Q: The target is an SRPBCC domain-containing protein from a Tissierellia bacterium.

Target sequence: MNQVILKQFDVMSDQSLVFKYFIEEDKLREWLCYEAVTDPYVDGRYELYWEPDEDHQNSTEGCRITVFEKPYLIAFDWKGPRSLDAIMNQGDPLTHVSVMLYPLAGDRTRLILQHSGFGEGEDWQRARMFFNQAWELALQRLVKLFEK

Starting binder: MEEYRIRVDVFYDDDGKPYLIFVNVYDEDGREIANLPVLLRPIKIYEPRGEEPVKAYLEDGEIYIVIRRKRRRR

In silico complex, binder last:
Amino acid sequence: MNQVILKQFDVMSDQSLVFKYFIEEDKLREWLCYEAVTDPYVDGRYELYWEPDEDHQNSTEGCRITVFEKPYLIAFDWKGPRSLDAIMNQGDPLTHVSVMLYPLAGDRTRLILQHSGFGEGEDWQRARMFFNQAWELALQRLVKLFEK
Amino acid sequence: MEEYRIRVDVFYDDDGKPYLIFVNVYDEDGREIANLPVLLRPIKIYEPRGEEPVKAYLEDGEIYIVIRRKRRRR
């Protein structure tokens, strides 16, 4: 039953700016990925690339935004690296990420991320463990961007 | 009889009041068939994926989640 990743971080910035870090391509490149192609609306692209590799072995190419409720909620499909193609990237369904932002006093933002849709079995458990650590590291980089 | 498992995660604001719920519904094979972020102030339900097997409604101050299983094609 532990088939989701849940992350909670407090970011020292207002929620409108934090939201931009999940949708604007130049801002995504500051903390999450090497390159991003995004369209800021439901069914817009959410295609992230982690290397300048022409065959895009590590990307979310083909992923779409599923919820776009600025500045509170963005959600999108997700894909894993090529080594996880057999379980994660078959599209029935892809795993899914939801990011909710809640405004806190003092121009701070509580960020809550859920990554769901991991299946059963050893390969899925390894995938979830991999992304749990990857999200932790990436979100720590995001938080650090706003520390003084 | 089919069994569904429901996961609910509740998040609270600084005053200790609930603000967000994530609801995830799994079928008997462990597949996620619904992923519903629910904002509690005001109540707003998002259905990011797969509208037909799961619907959500607000009626008389209560949130209803309806789970319908599609007929198999074979």

A: All structures and binding effects here are computational predictions, not laboratory measurements.

Q: Is R49L expected to increase the binder's affinity for the target?

A: No, a decrease is expected. The binder's Arg49, on its fifth strand, forms a salt bridge with the target's Asp77, hydrogen-bonds to the backbone of Leu94 and Thr95, and rests against Pro93, Leu94 and His96. Leucine can make none of those polar bonds, which may explain why the mutant has no reliable pose.

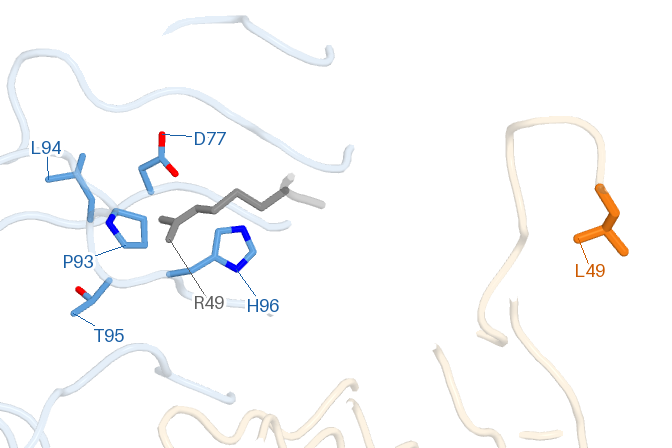
R49L laid onto the earlier pose near target Asp77 and Pro93 to His96, with the old side chain gray, the new one orange and target residues blue. The close-ups each come from a single predicted structure, whose polar contacts are dashed; the description keeps to bonds found in a majority of the models.

Q: True or false: E32T would boost affinity.

A: False; predicted affinity goes down, and the binding mode becomes uncertain. From a binder loop, Glu32 hydrogen-bonds to the target's Ser116 and lies against Gly117. Threonine is probably too short to do the same.

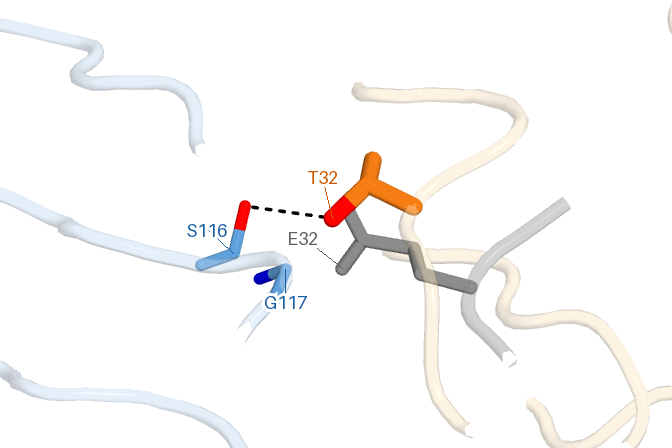
E32T beside target Ser116 and Gly117.

Q: Does D13E damage the interface?

A: No, predicted binding holds. Either acid in this binder loop hydrogen-bonds to and packs against the target's Tyr102, so the extra length seems tolerated. Contacts with target Gln3 and Leu94 fade elsewhere, and the starting design remains the current lead.

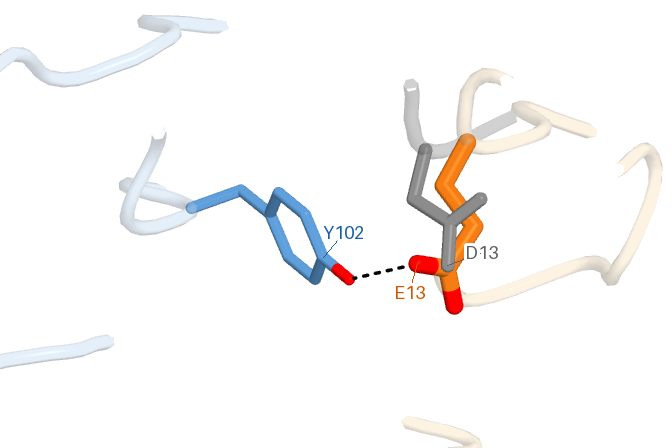
D13E beside target Tyr102.

Q: Imagine the current lead with only L20M. How would its affinity compare?

A: It is predicted to be comparable. On the binder's second strand, Leu20 touches the target's Met100 and Ile112. Methionine keeps Met100 but trades Ile112 for Leu101 and Tyr102, apparently an even exchange of hydrophobic contacts. The swap is not kept.

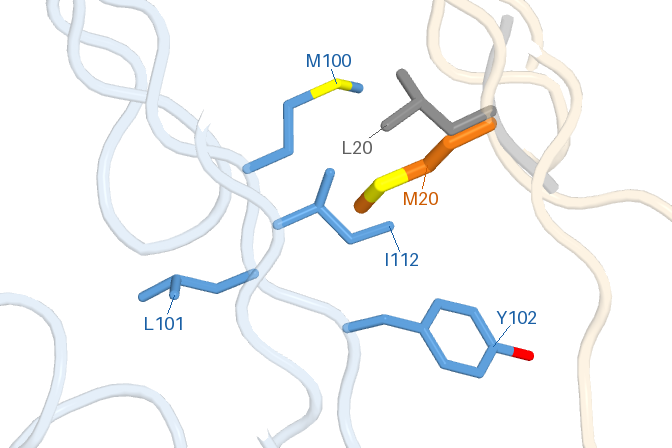
L20M among target Met100, Leu101, Tyr102 and Ile112.

Q: Is R5T/R7L/Y19F expected to raise affinity?

A: Yes, an increase is expected, and this becomes the current lead. On the binder's first strand, Thr5 grazes the target's Met1 where arginine had no lasting contact, and Leu7 meets Val4 as Arg7 did. On the second, Phe19 retains tyrosine's contact with target Tyr102 and adds Arg110 and Ile112, perhaps settling closer without the hydroxyl. The backbone of binder Tyr12 also gains a hydrogen bond to target Arg110, though binder Asp14 comes near the like-charged target Asp10. No single swap can be credited.

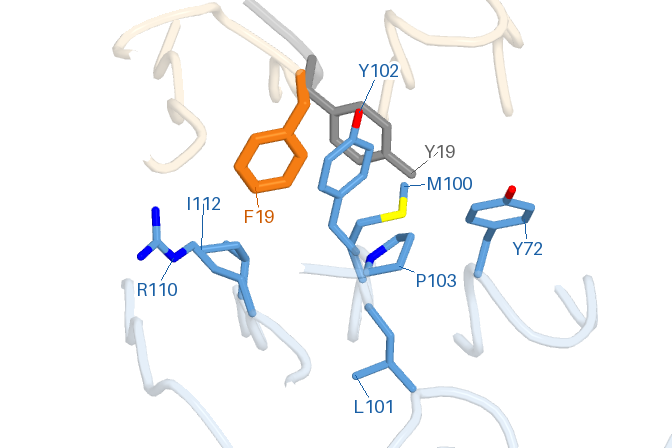
Y19F with target Tyr102, Arg110, Ile112 and nearby residues.

Q: True or false: F22Y/N35Y would strengthen binding.

A: False; predicted affinity falls sharply, with no dependable pose. The binder's Phe22, on the second strand, sits among the target's Leu6, Ser98, Ile112 and Gln114, where an added hydroxyl might be buried without a partner. Asn35, on the third, hydrogen-bonds to target His96, and tyrosine is much bulkier. Either swap could be responsible.

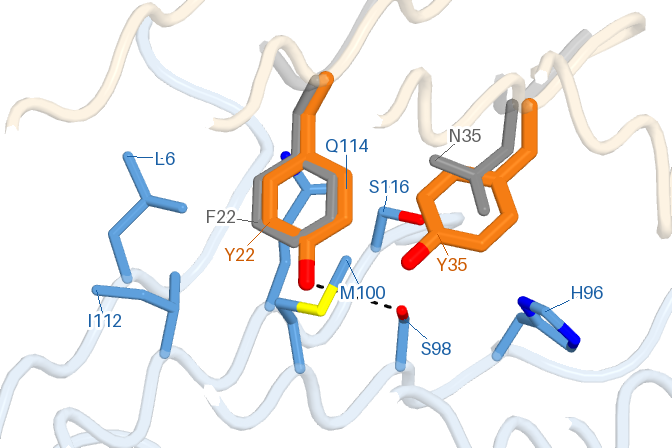
F22Y/N35Y with target Leu6, His96, Ser98, Ile112, Gln114 and their neighbors.

Q: Does Y26W harm binding?

A: No, binding is predicted to hold. The binder's Tyr26, on the second strand, leans on Gln3 near the target's N-terminus. The larger tryptophan also reaches Val4, but with no clear benefit, so the current lead stays.

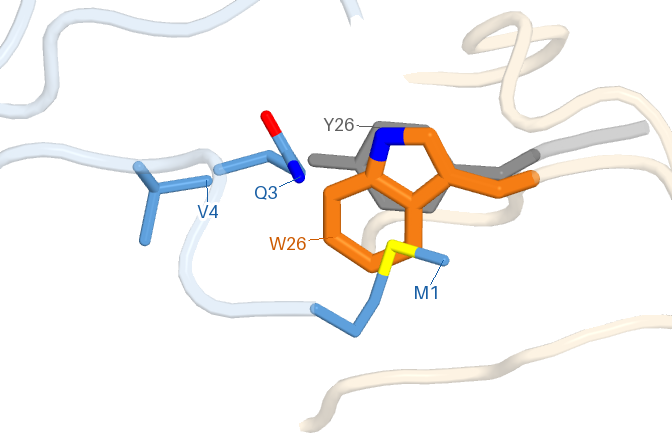
Y26W near target Met1, Gln3 and Val4.

Q: How would a version with F11E/G30A/L39V compare?

A: Its computed affinity is far lower, and no convincing complex emerges. The binder's Phe11, on the first strand, covers the target's Leu6 and Ile112, an oily patch ill suited to glutamate. Leu39, on the third, touches target Tyr72, Met100 and Tyr102, which the shorter valine may not reach. Gly30, in a loop, only brushes the target. The glutamate is a plausible cause, but it is not isolated.

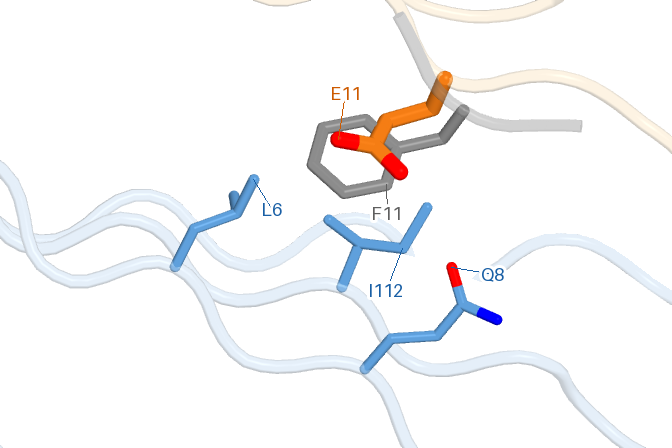
F11E beside target Leu6, Gln8 and Ile112.

Q: Is Y26W/D60N expected to improve affinity?

A: No change is expected, and neither swap is adopted. The binder's Trp26 now lies against target Asn2 and Val4 in place of Gln3. Binder position 60 is in a loop with no steady target contact as either residue, so removing its charge seems to matter little.

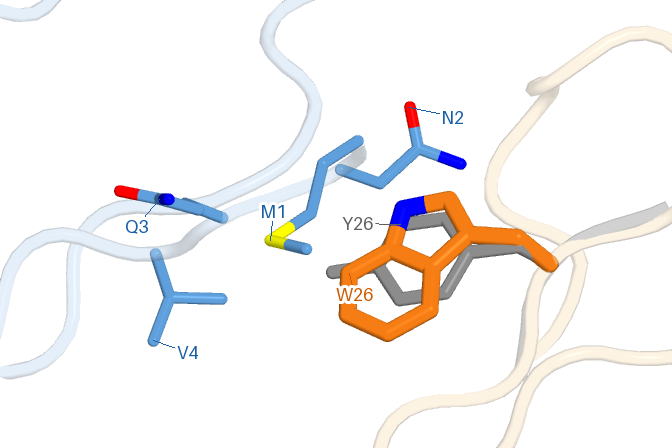
Y26W near target Met1, Asn2, Gln3 and Val4.

Q: True or false: D9E/F11V would boost affinity.

A: False; modelled affinity drops steeply, and the pose is unresolved. Both swaps lie on the binder's first strand, where Asp9 touches the target's Leu6 and Phe11 spans Leu6 and Ile112. Valine is hydrophobic but may be too small to cover that patch, while the longer Glu9 could crowd it. Both mutants lacking Phe11 fare badly, though each carries other swaps.

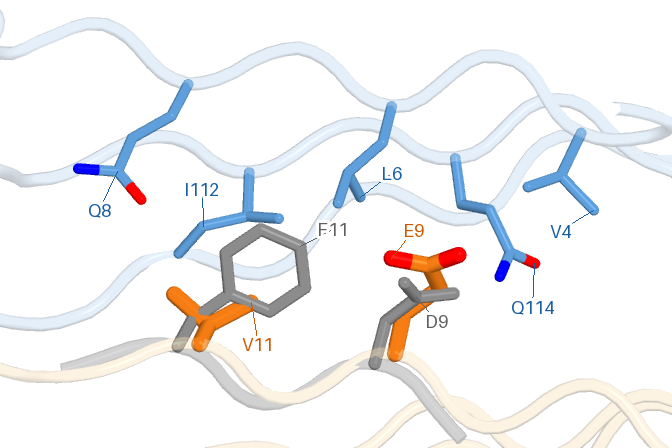
D9E/F11V with target Val4, Leu6, Gln8, Ile112 and Gln114.

Q: Does Y26W/P48V weaken the interface?

A: No, it is predicted to benefit binding, and both swaps enter the current lead. The binder's Trp26 again meets target Asn2 and Val4. On the fifth strand, Pro48 touches target Val67 and His96, whereas Val48 touches Ala75 and His96. Binder Glu32 also gains a hydrogen bond to that histidine. Since Y26W alone is neutral, P48V probably drives the gain, perhaps because valine suits a strand better than proline.

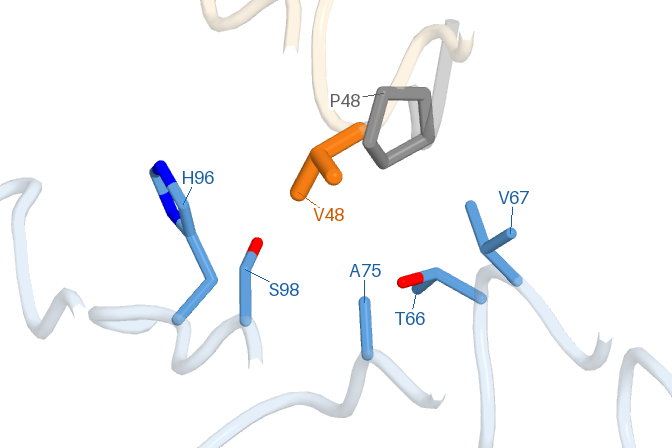
P48V among target Thr66, Val67, Ala75, His96 and Ser98.

Q: Suppose the only difference from the current lead is E32L. What happens to affinity?

A: It is predicted to be much lower, with no trustworthy pose. The binder's Glu32 now hydrogen-bonds to the target's His96 and Ser116, which leucine's side chain cannot do. Together with the threonine result, this suggests the loop needs both reach and a polar tip.

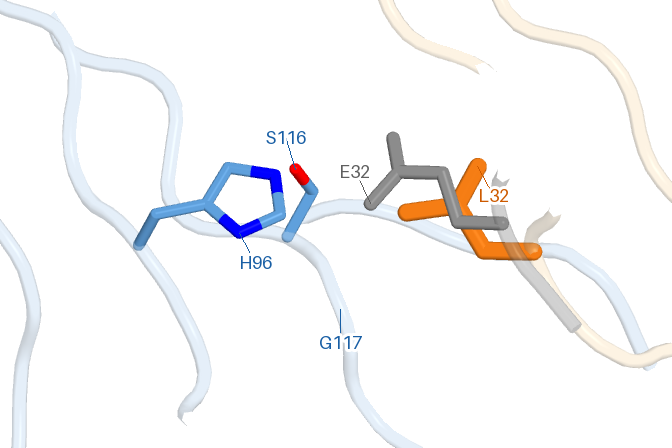
E32L laid onto the earlier pose near target His96, Ser116 and Gly117.

Q: Is Y46N/V48I expected to increase affinity?

A: No, a large decrease is expected, and the binder's placement becomes uncertain. Its Tyr46, on the fourth strand, spreads over the target's Val67, Glu69, Leu73 and Met100, a surface that small, polar asparagine would probably leave exposed. Isoleucine at binder position 48 might also crowd target Ala75 and His96. The effects cannot be separated.

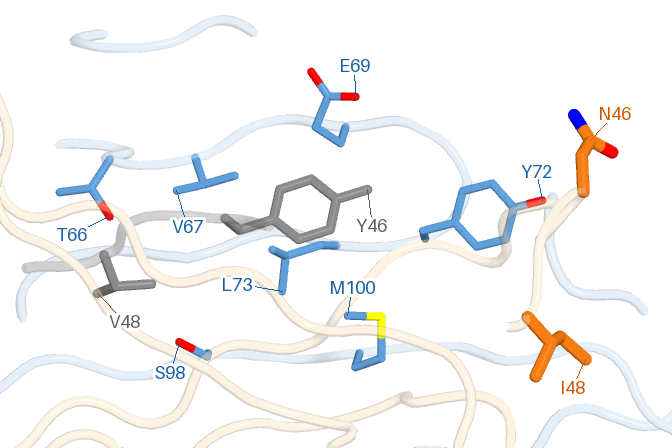
Y46N/V48I laid onto the earlier pose near target Val67, Glu69, Leu73, Met100 and their neighbors.

Q: True or false: N35F would tighten binding.

A: True, predicted affinity goes up, making this the current lead. The binder's Asn35 hydrogen-bonds to the target's His96, Gln114 and Ser116. Phenylalanine gives up those bonds and lies against His96, Ser98 and Gln114. Covering this polar stretch of sheet with a ring seems to be worth more, even with some packing lost elsewhere. The earlier F22Y/N35Y result may therefore reflect a hydroxyl at either position rather than bulk at 35.

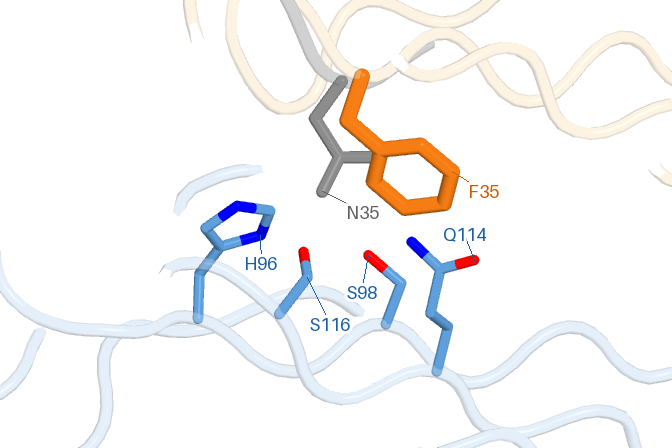
N35F against target His96, Ser98, Gln114 and Ser116.

Q: Does Y12F/E32D hurt the interface?

A: Yes, binding is predicted to suffer. On the binder's first strand, Phe12 preserves the backbone hydrogen bond to target Arg110. Asp32, however, only skims the target's Ser116, losing glutamate's bonds to His96, Ser116 and the Gly117 backbone. Binder Arg49 also loses its salt bridge to target Asp77. The shorter acid is the likelier cause, consistent with a need for reach, although it is not tried alone.

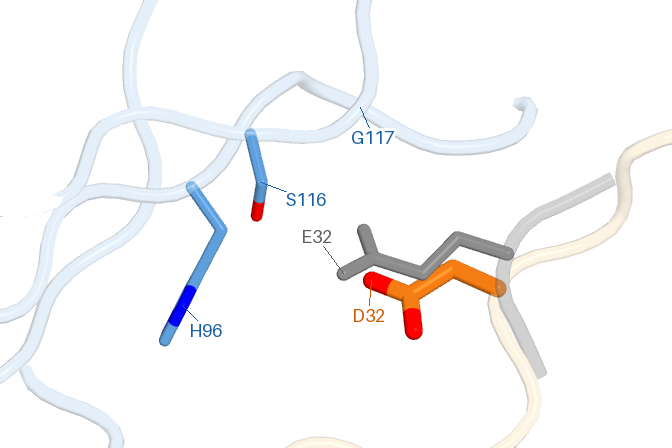
E32D near target His96, Ser116 and Gly117.

Q: How would the current lead fare with L7P/E47Q?

A: Its predicted affinity is far lower. The binder's Leu7 only grazes target Val4, and proline loses even that, while loop position 47 brushes target Val67 as either residue. These slight contacts don't explain the drop. Proline may distort the binder's first strand, which would fit the loss of more distant contacts at binder Glu32, Phe35 and Arg41, but E47Q cannot be excluded.

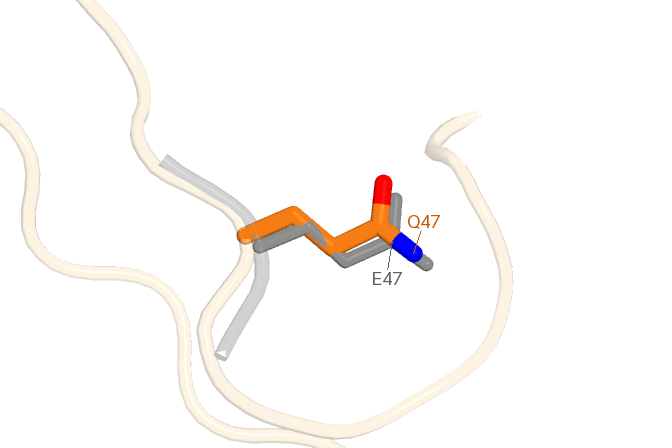
E47Q, with no target residue close enough to be drawn.

Q: Which design comes out best overall?

A: The one carrying R5T/R7L/Y19F/Y26W/N35F/P48V, which is predicted to bind far better than the starting design, with a confidently modelled interface.

Final binder: MEEYTILVDVFYDDDGKPFLIFVNVWDEDGREIAFLPVLLRPIKIYEVRGEEPVKAYLEDGEIYIVIRRKRRRR

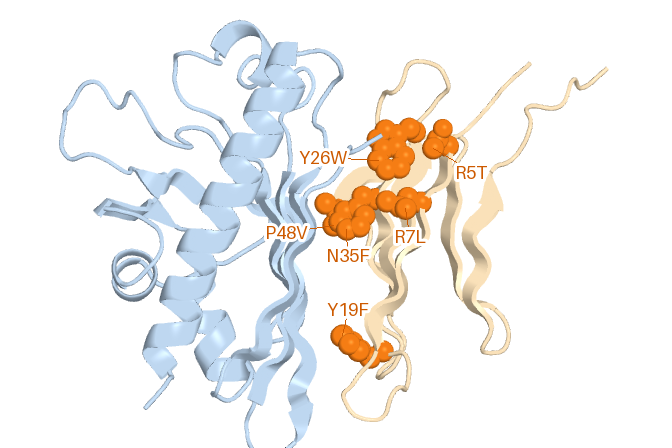
The final complex, with the target pale blue, the binder pale orange and the side chains that differ from the start as orange spheres.

Q: What does this target want from a binder?

A: The predictions favor broad hydrophobic coverage of its sheet. The binder's Phe11 and Phe22 cover target Leu6 and Ile112, while binder Phe19, Leu20, Leu39 and Tyr46 cover the region around target Leu73, Met100 and Tyr102. Most of that evidence comes from contacts and combined swaps. The clearest preferences are near target His96: phenylalanine over asparagine at binder position 35 and, probably, valine over proline at 48.

They also favor long, charged side chains as anchors, with binder Glu32 reaching target His96 and Ser116, and binder Arg49 pairing with target Asp77. Binder positions 13, 20, 26 and 60 accept the conservative swaps tried.

The models argue against shortening those anchors or making them hydrophobic. More tentatively, they disfavor smaller or more polar residues at binder positions 11, 22, 39 and 46, and proline within the first strand.